Scientist: What is the target?

Colleague: It is a cysteine-rich CPCC domain-containing protein from Streptomyces, possibly just one domain of it. The site is a helical surface with adjoining loops.

Scientist: The target sequence is: MNKDPEYVCRICGFDFEDVATWECGFPQYVICICCGMESGLEDTDLEKVRNYRAEWVANGALWASPRHQPENWDVLAQMANISAGWR

The starting binder, a nanobody numbered sequentially along its chain, is: QVQLVESGGGSVQAGGSLRLSCAASGRTDDSYVMAWFRQAPGKERENVAVIIWFNESIYYAESVKGRFTISRDNAKNTVYLQMNSLKPEDTAVYYCAAVSLRSLGSGYRDAWDYWGQGTQVTVSS

Computed backbone of the complex, before any changes:
Amino acid sequence: MNKDPEYVCRICGFDFEDVATWECGFPQYVICICCGMESGLEDTDLEKVRNYRAEWVANGALWASPRHQPENWDVLAQMANISAGWR
Amino acid sequence: QVQLVESGGGSVQAGGSLRLSCAASGRTDDSYVMAWFRQAPGKERENVAVIIWFNESIYYAESVKGRFTISRDNAKNTVYLQMNSLKPEDTAVYYCAAVSLRSLGSGYRDAWDYWGQGTQVTVSS
């Protein structure tokens, strides 16, 4: 009965569209194909999210699944999907 | 373009502190990632700390966690590295670097577009 499922990776802004990463305050244990974060591991609070994001960017913002990376991928545009509470 | 100028380096005894500054001039905005790197003699340059979005989303290399703090002053367009509890192994030339988020994700790991000229930090025991 949670009203606010989350479809956007808290780390990198990847939009899973139909697949919730968090629902009813519980992680769904979805692995982000972009940044590699599994919901429920290091995305449970803002400090952990920010630490993982900065490390991911420090390493070049590489896709965990490179074959899924769009040819004209724009990291800035994707990260704009991140809600204000998770930036 | 963006120009980076480091300052604050010098010599200090082990256990001491130093604060490095990196003044950025030219066009910058919140899409820029800022970082500190260091290079000791005979070693490869290594990332020390990274900051995204003005004091938010911060990474530290394991060797400096708990001792170094990166921060960014929005008004002065300046990034700082506060270095506490310094050790002789922290001796290196420290470099400030910057890259736009738009430049990342191309699969190229050396994406840092802008570099300062470096400032020497020497820690004696």

How do they meet?

Colleague: The binder's CDR2 lies against the target helix running from R50 to A58, while CDR3 reaches target V57, L76, M79 and a nearby loop. All the structures and binding effects here come from computation, not from laboratory measurement. Each variant is compared with the parent, the best design so far.

Scientist: What does I52F in CDR2 do?

Colleague: It is predicted to be harmless, with no real gain, so the parent stays. Isoleucine rests on target R53, A54 and V57, while the larger ring trades A54 for M79. Binder Y59 and K65 find new partners, but V50, S57 and Y59 lose others, so the changes may cancel.

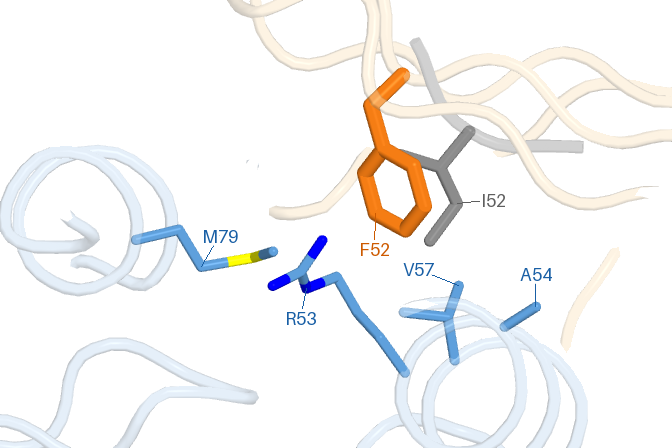
I52F beside target R53, A54, V57 and M79, with the old side chain gray, the new one orange and target residues blue. These views use one predicted model apiece and draw its polar contacts as dashes; the text counts only contacts that most of the models share.

Scientist: And W53F, next door?

Colleague: That is predicted to improve binding greatly, and it becomes the parent. Neither ring touches the target steadily, and the only addition is binder R109 against target L62. The contacts leave so large an effect unexplained.

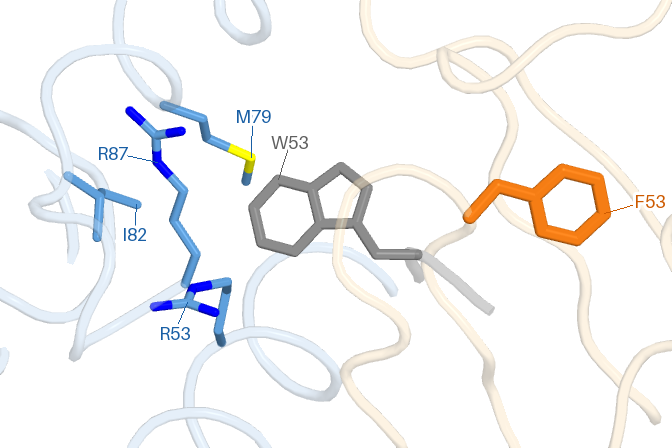
W53F with target R53, M79, I82 and R87.

Scientist: How about R102E in CDR3?

Colleague: It is predicted to diminish binding, so arginine stays. Arginine grazes target L76, whereas glutamate has no lasting contact. Binder F54 gains target R87, but binder W112 loses its packing and backbone hydrogen bond with target A58. Reversing the charge may unsettle CDR3.

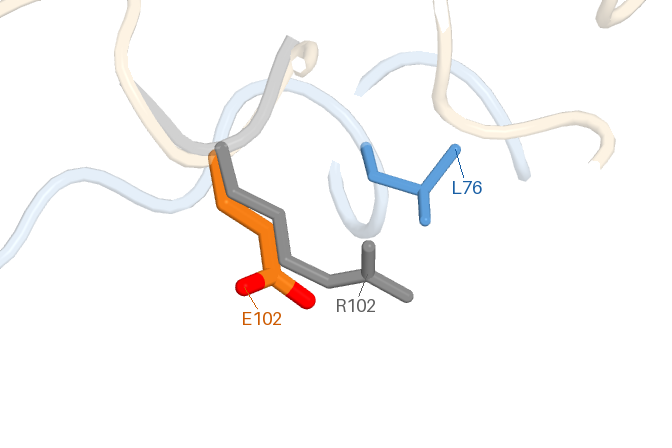
R102E with target L76.

Scientist: What happens with Y59Q in CDR2?

Colleague: The mutation is predicted to be very harmful and is dropped. Tyrosine covers target A54 and E55. Glutamine touches target N51 and E55 and hydrogen-bonds to the E55 backbone, but leaves A54. A broad ring against the helix is probably worth more than that bond.

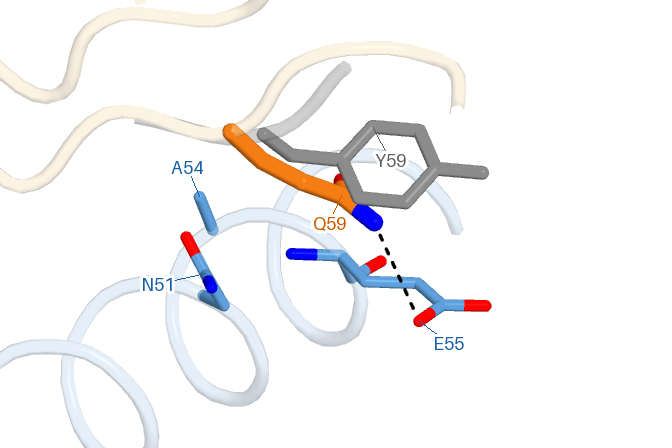
Y59Q with target N51, A54 and E55.

Scientist: And its neighbor, I58L?

Colleague: It is predicted to impair binding severely, so isoleucine remains. Both side chains only skim target R50, N51 and A54. Elsewhere, binder F54 loses target L76 and binder R109 loses target L62, which suggests an indirect effect on how the binder sits.

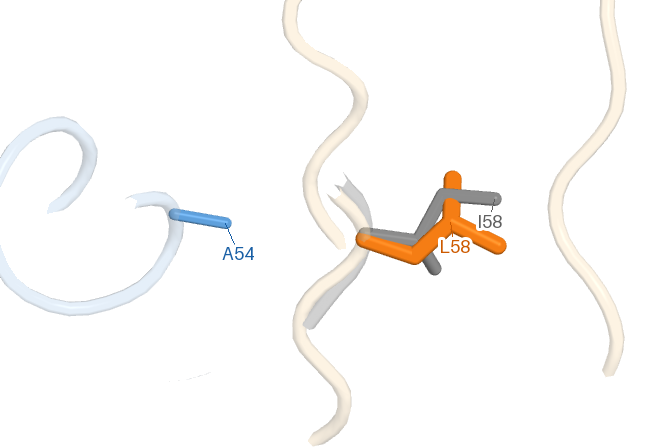
I58L with target A54.

Scientist: What about L101F in CDR3?

Colleague: This variant is predicted to diminish binding sharply and is discarded. Leucine nestles among target V57, L76 and M79, a hydrophobic patch. With phenylalanine, no reliable binding arrangement emerges, perhaps because the rigid ring is too bulky there.

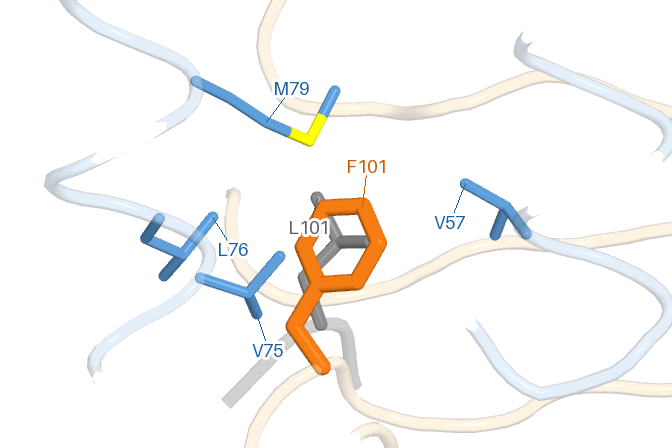
L101F with target V57, V75, L76 and M79.

Scientist: How does F54V in CDR2 fare?

Colleague: It is predicted to be harmful, and the parent keeps phenylalanine. The ring spans target L76 and M79, while valine reaches only L76. Binder I52 shifts toward M79 and off target A54 and V57, and binder V50 loses target A58. Despite added contacts from binder S31 and S57, the smaller side chain seems to loosen the fit.

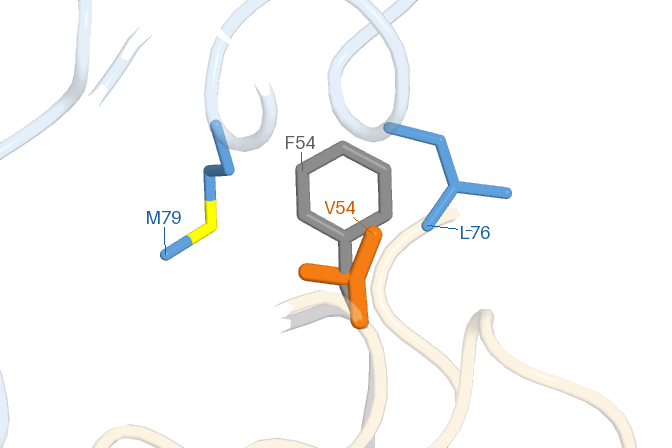
F54V with target L76 and M79, the old binder laid onto the new pose.

Scientist: And N55D, in the same loop?

Colleague: N55D is predicted to boost binding and joins W53F in the parent. Asparagine lies against target R53 and R87. Aspartate keeps R87, forms a salt bridge with R53 and has a backbone hydrogen bond with target R50. A negative charge plausibly suits these arginines. Binder F54 also gains target R87, R102 settles on target L76, and R109 moves from target L62 to N59.

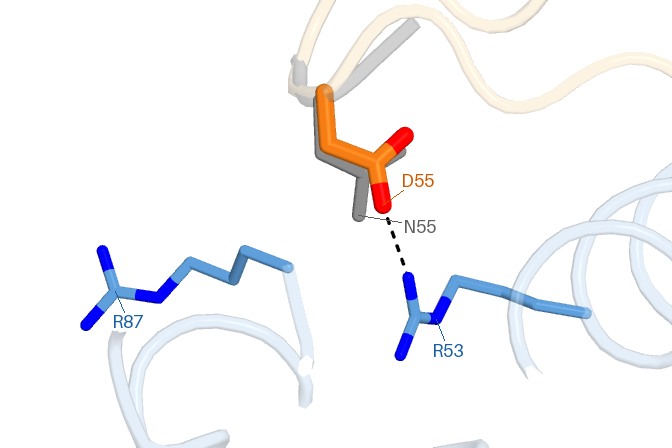
N55D with target R53 and R87.

Scientist: What does E56D do beside it?

Colleague: It is predicted to leave binding about the same and is not kept. Neither acid makes a steady target contact, so shortening this CDR2 side chain probably matters little.

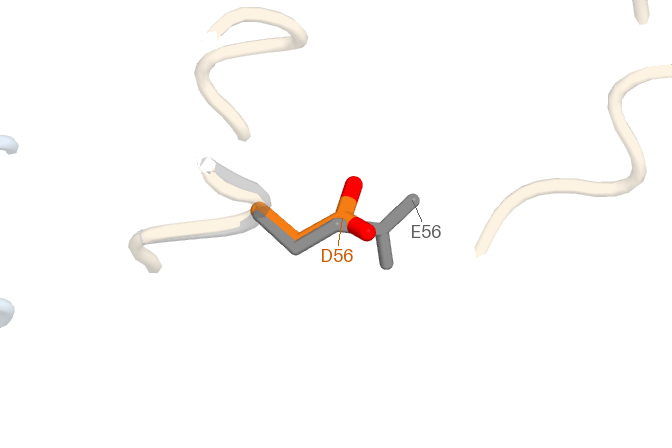
E56D, with no target residue close enough to draw.

Scientist: What about L101E in CDR3?

Colleague: It is predicted to be severely harmful, so leucine stays. Leucine's packing against target V57, L76 and M79 gives way to a complex that cannot be placed with confidence. Burying a charge against those hydrophobic side chains would likely be costly.

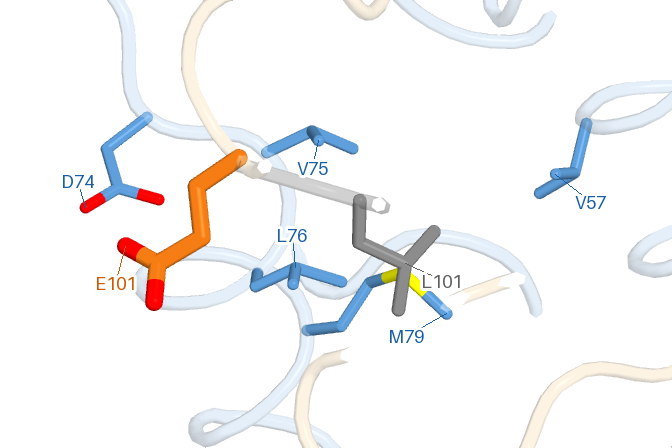
L101E with target V57, D74, V75, L76 and M79.

Scientist: And A111P, further along CDR3?

Colleague: This mutation is predicted to be helpful and is carried forward with W53F+N55D. Alanine has no stable contact, but proline sits against target A58 and G60, although binder R109 lets go of target N59. The compact ring may fit well where the target helix ends, and may also stiffen CDR3.

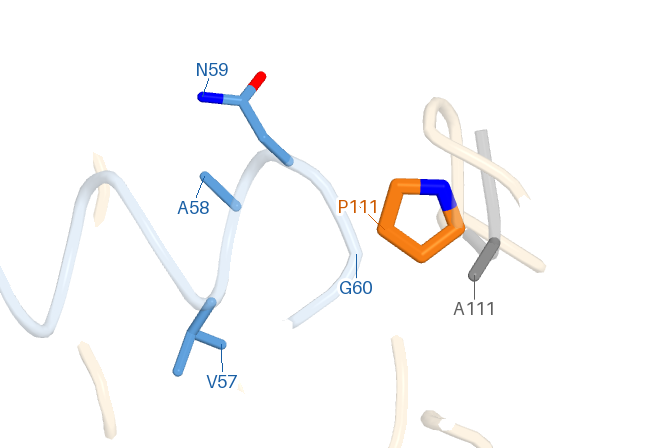
A111P with target V57, A58, N59 and G60.

Scientist: How about I58T in CDR2?

Colleague: It is predicted to be harmless, and the parent is unchanged. Threonine brushes target R50, N51 and A54 just as isoleucine does. Both branch at the beta carbon, unlike leucine, so local backbone shape may matter more here than hydrophobicity, though leucine appears in an earlier parent.

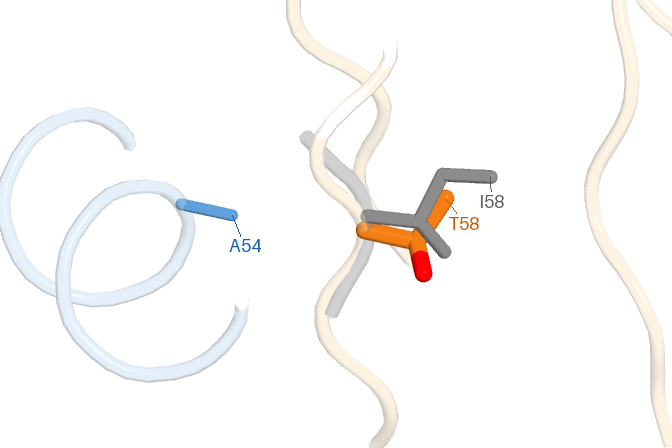
I58T with target A54.

Scientist: What does R109P do in CDR3?

Colleague: Binding is predicted to stay much the same, so arginine is retained. Arginine leans on target L62, while proline lightly touches target A58, N59, G60 and L62. That arginine contact appears dispensable.

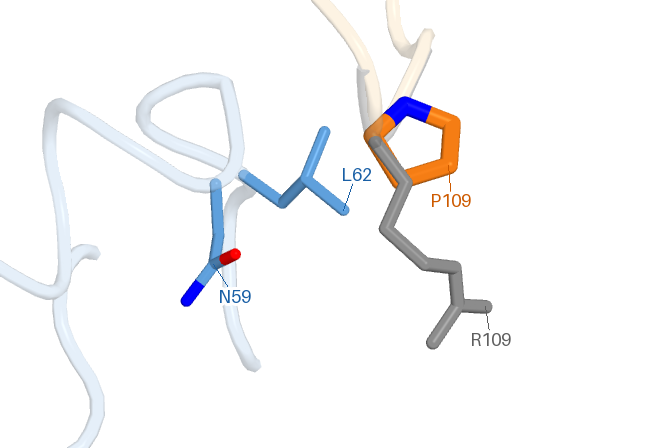
R109P with target N59 and L62.

Scientist: And Y108K, just before it?

Colleague: Y108K is predicted to be neutral and is not adopted. Tyrosine and lysine both make only glancing contact with target N59, G60 and L62, so neither ring nor charge seems to contribute much.

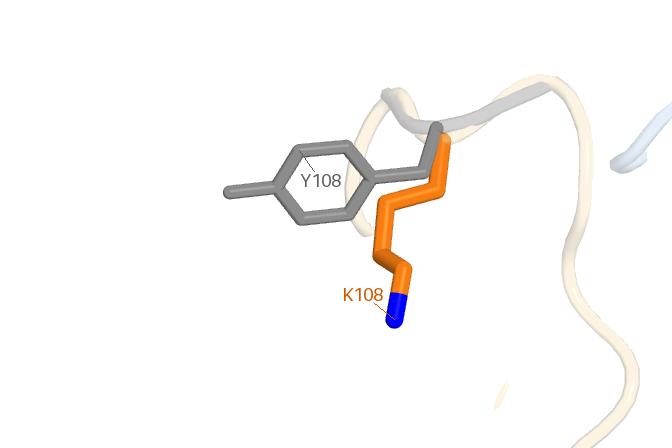
Y108K, with no target residue near enough to show.

Scientist: What happens with I52Q in CDR2?

Colleague: It is predicted to impair binding greatly and is dropped. Isoleucine covers target R53, A54 and V57, whereas the glutamine variant has no trustworthy docked position. A polar amide probably suits this largely nonpolar spot poorly.

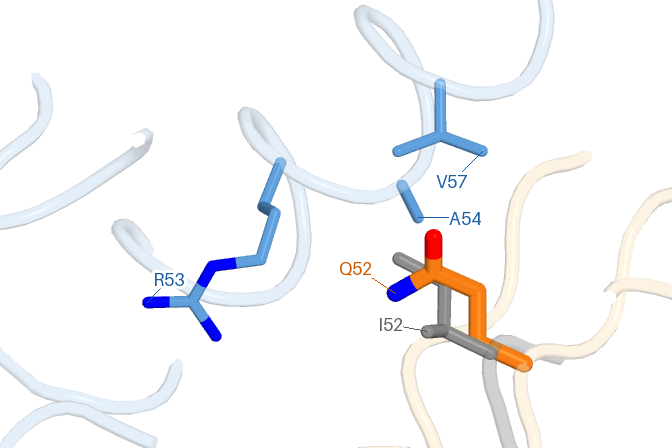
I52Q with target R53, A54 and V57.

Scientist: And I52F, now on the W53F+N55D+A111P parent?

Colleague: Here it is predicted to be very harmful, so isoleucine stays. The ring keeps target R53, A54 and V57 and adds M79, but binder V33, V50 and F54 lose target V57, A58 and R87, respectively. Binder Y59 gains target N51 and binder K65 pairs with target E47, apparently without compensating. Bulk that the starting design tolerates may disrupt this parent's fit.

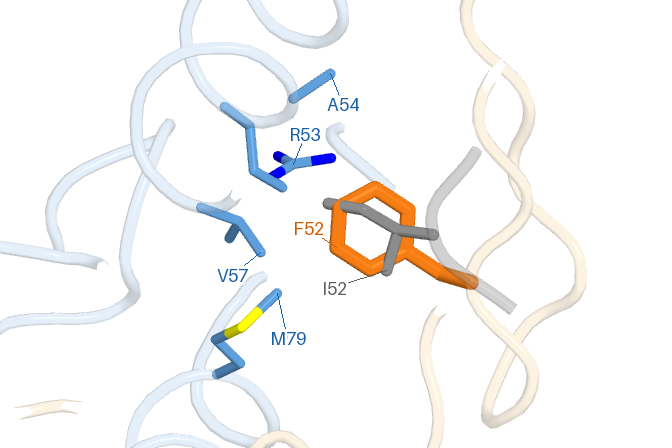
I52F on the later parent, with target R53, A54, V57 and M79.

Scientist: How does Y108V in CDR3 fare?

Colleague: It is predicted to make little difference, and tyrosine remains. Valine, like tyrosine, just grazes target N59, G60 and L62, consistent with a permissive position at the rim.

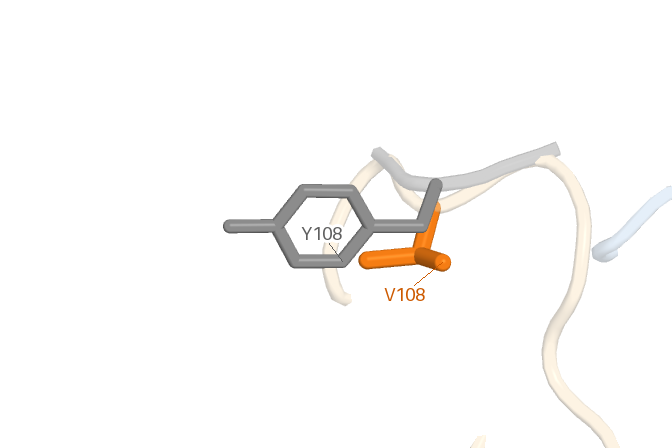
Y108V, with no target residue within drawing distance.

Scientist: And L101V, in the same loop?

Colleague: That is predicted to diminish binding and is not kept. Valine holds target L76 but loses leucine's contacts with V57 and M79, while binder L104 gains target G60. Valine is hydrophobic but apparently too short to span the patch.

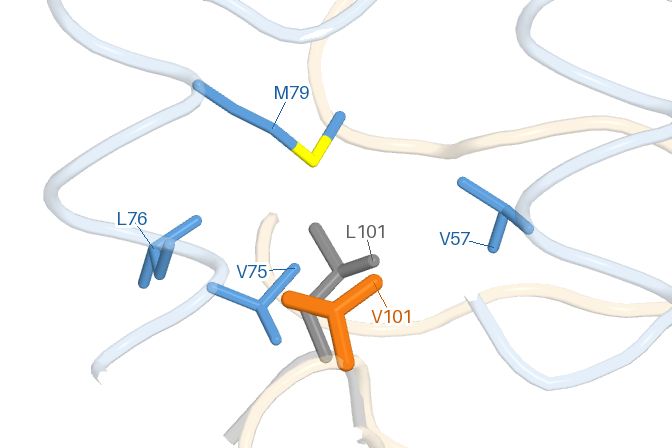
L101V with target V57, V75, L76 and M79.

Scientist: Which design is best overall?

Colleague: W53F+N55D+A111P, which is predicted to improve binding greatly over the start and has a confidently modelled interface. Its sequence is: QVQLVESGGGSVQAGGSLRLSCAASGRTDDSYVMAWFRQAPGKERENVAVIIFFDESIYYAESVKGRFTISRDNAKNTVYLQMNSLKPEDTAVYYCAAVSLRSLGSGYRDPWDYWGQGTQVTVSS

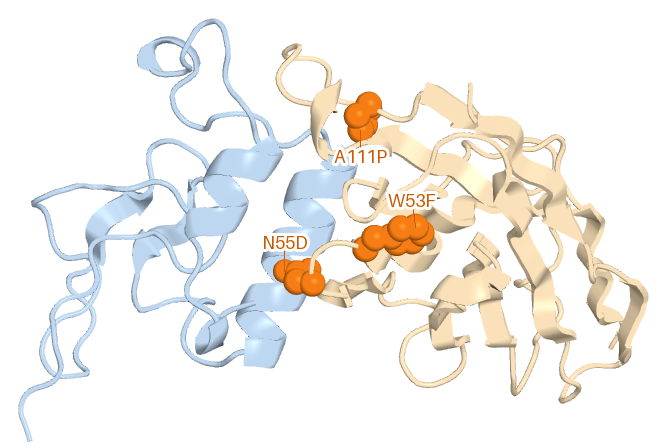
The final complex, with the target pale blue, the binder pale orange and the side chains that differ from the start as orange spheres.

Scientist: So what does this target want from a binder?

Colleague: The predictions favor well-fitted hydrophobic side chains over target A54, V57, L76 and M79. On the binder, that means leucine at 101, isoleucine at 52, and aromatic rings at 54 and 59. They also favor aspartate at 55 facing target R53 and R87, proline at 111 against target A58 and G60, and phenylalanine over tryptophan at 53, for reasons the contacts do not reveal. Binder positions 56, 108 and 109 tolerate the substitutions examined.

They disfavor a bulkier, shorter or charged side chain at binder position 101, glutamine at 52 or 59, valine at 54, leucine at 58 and glutamate at 102. Phenylalanine at 52 is at best neutral, since the extra surface it covers comes with contacts lost elsewhere.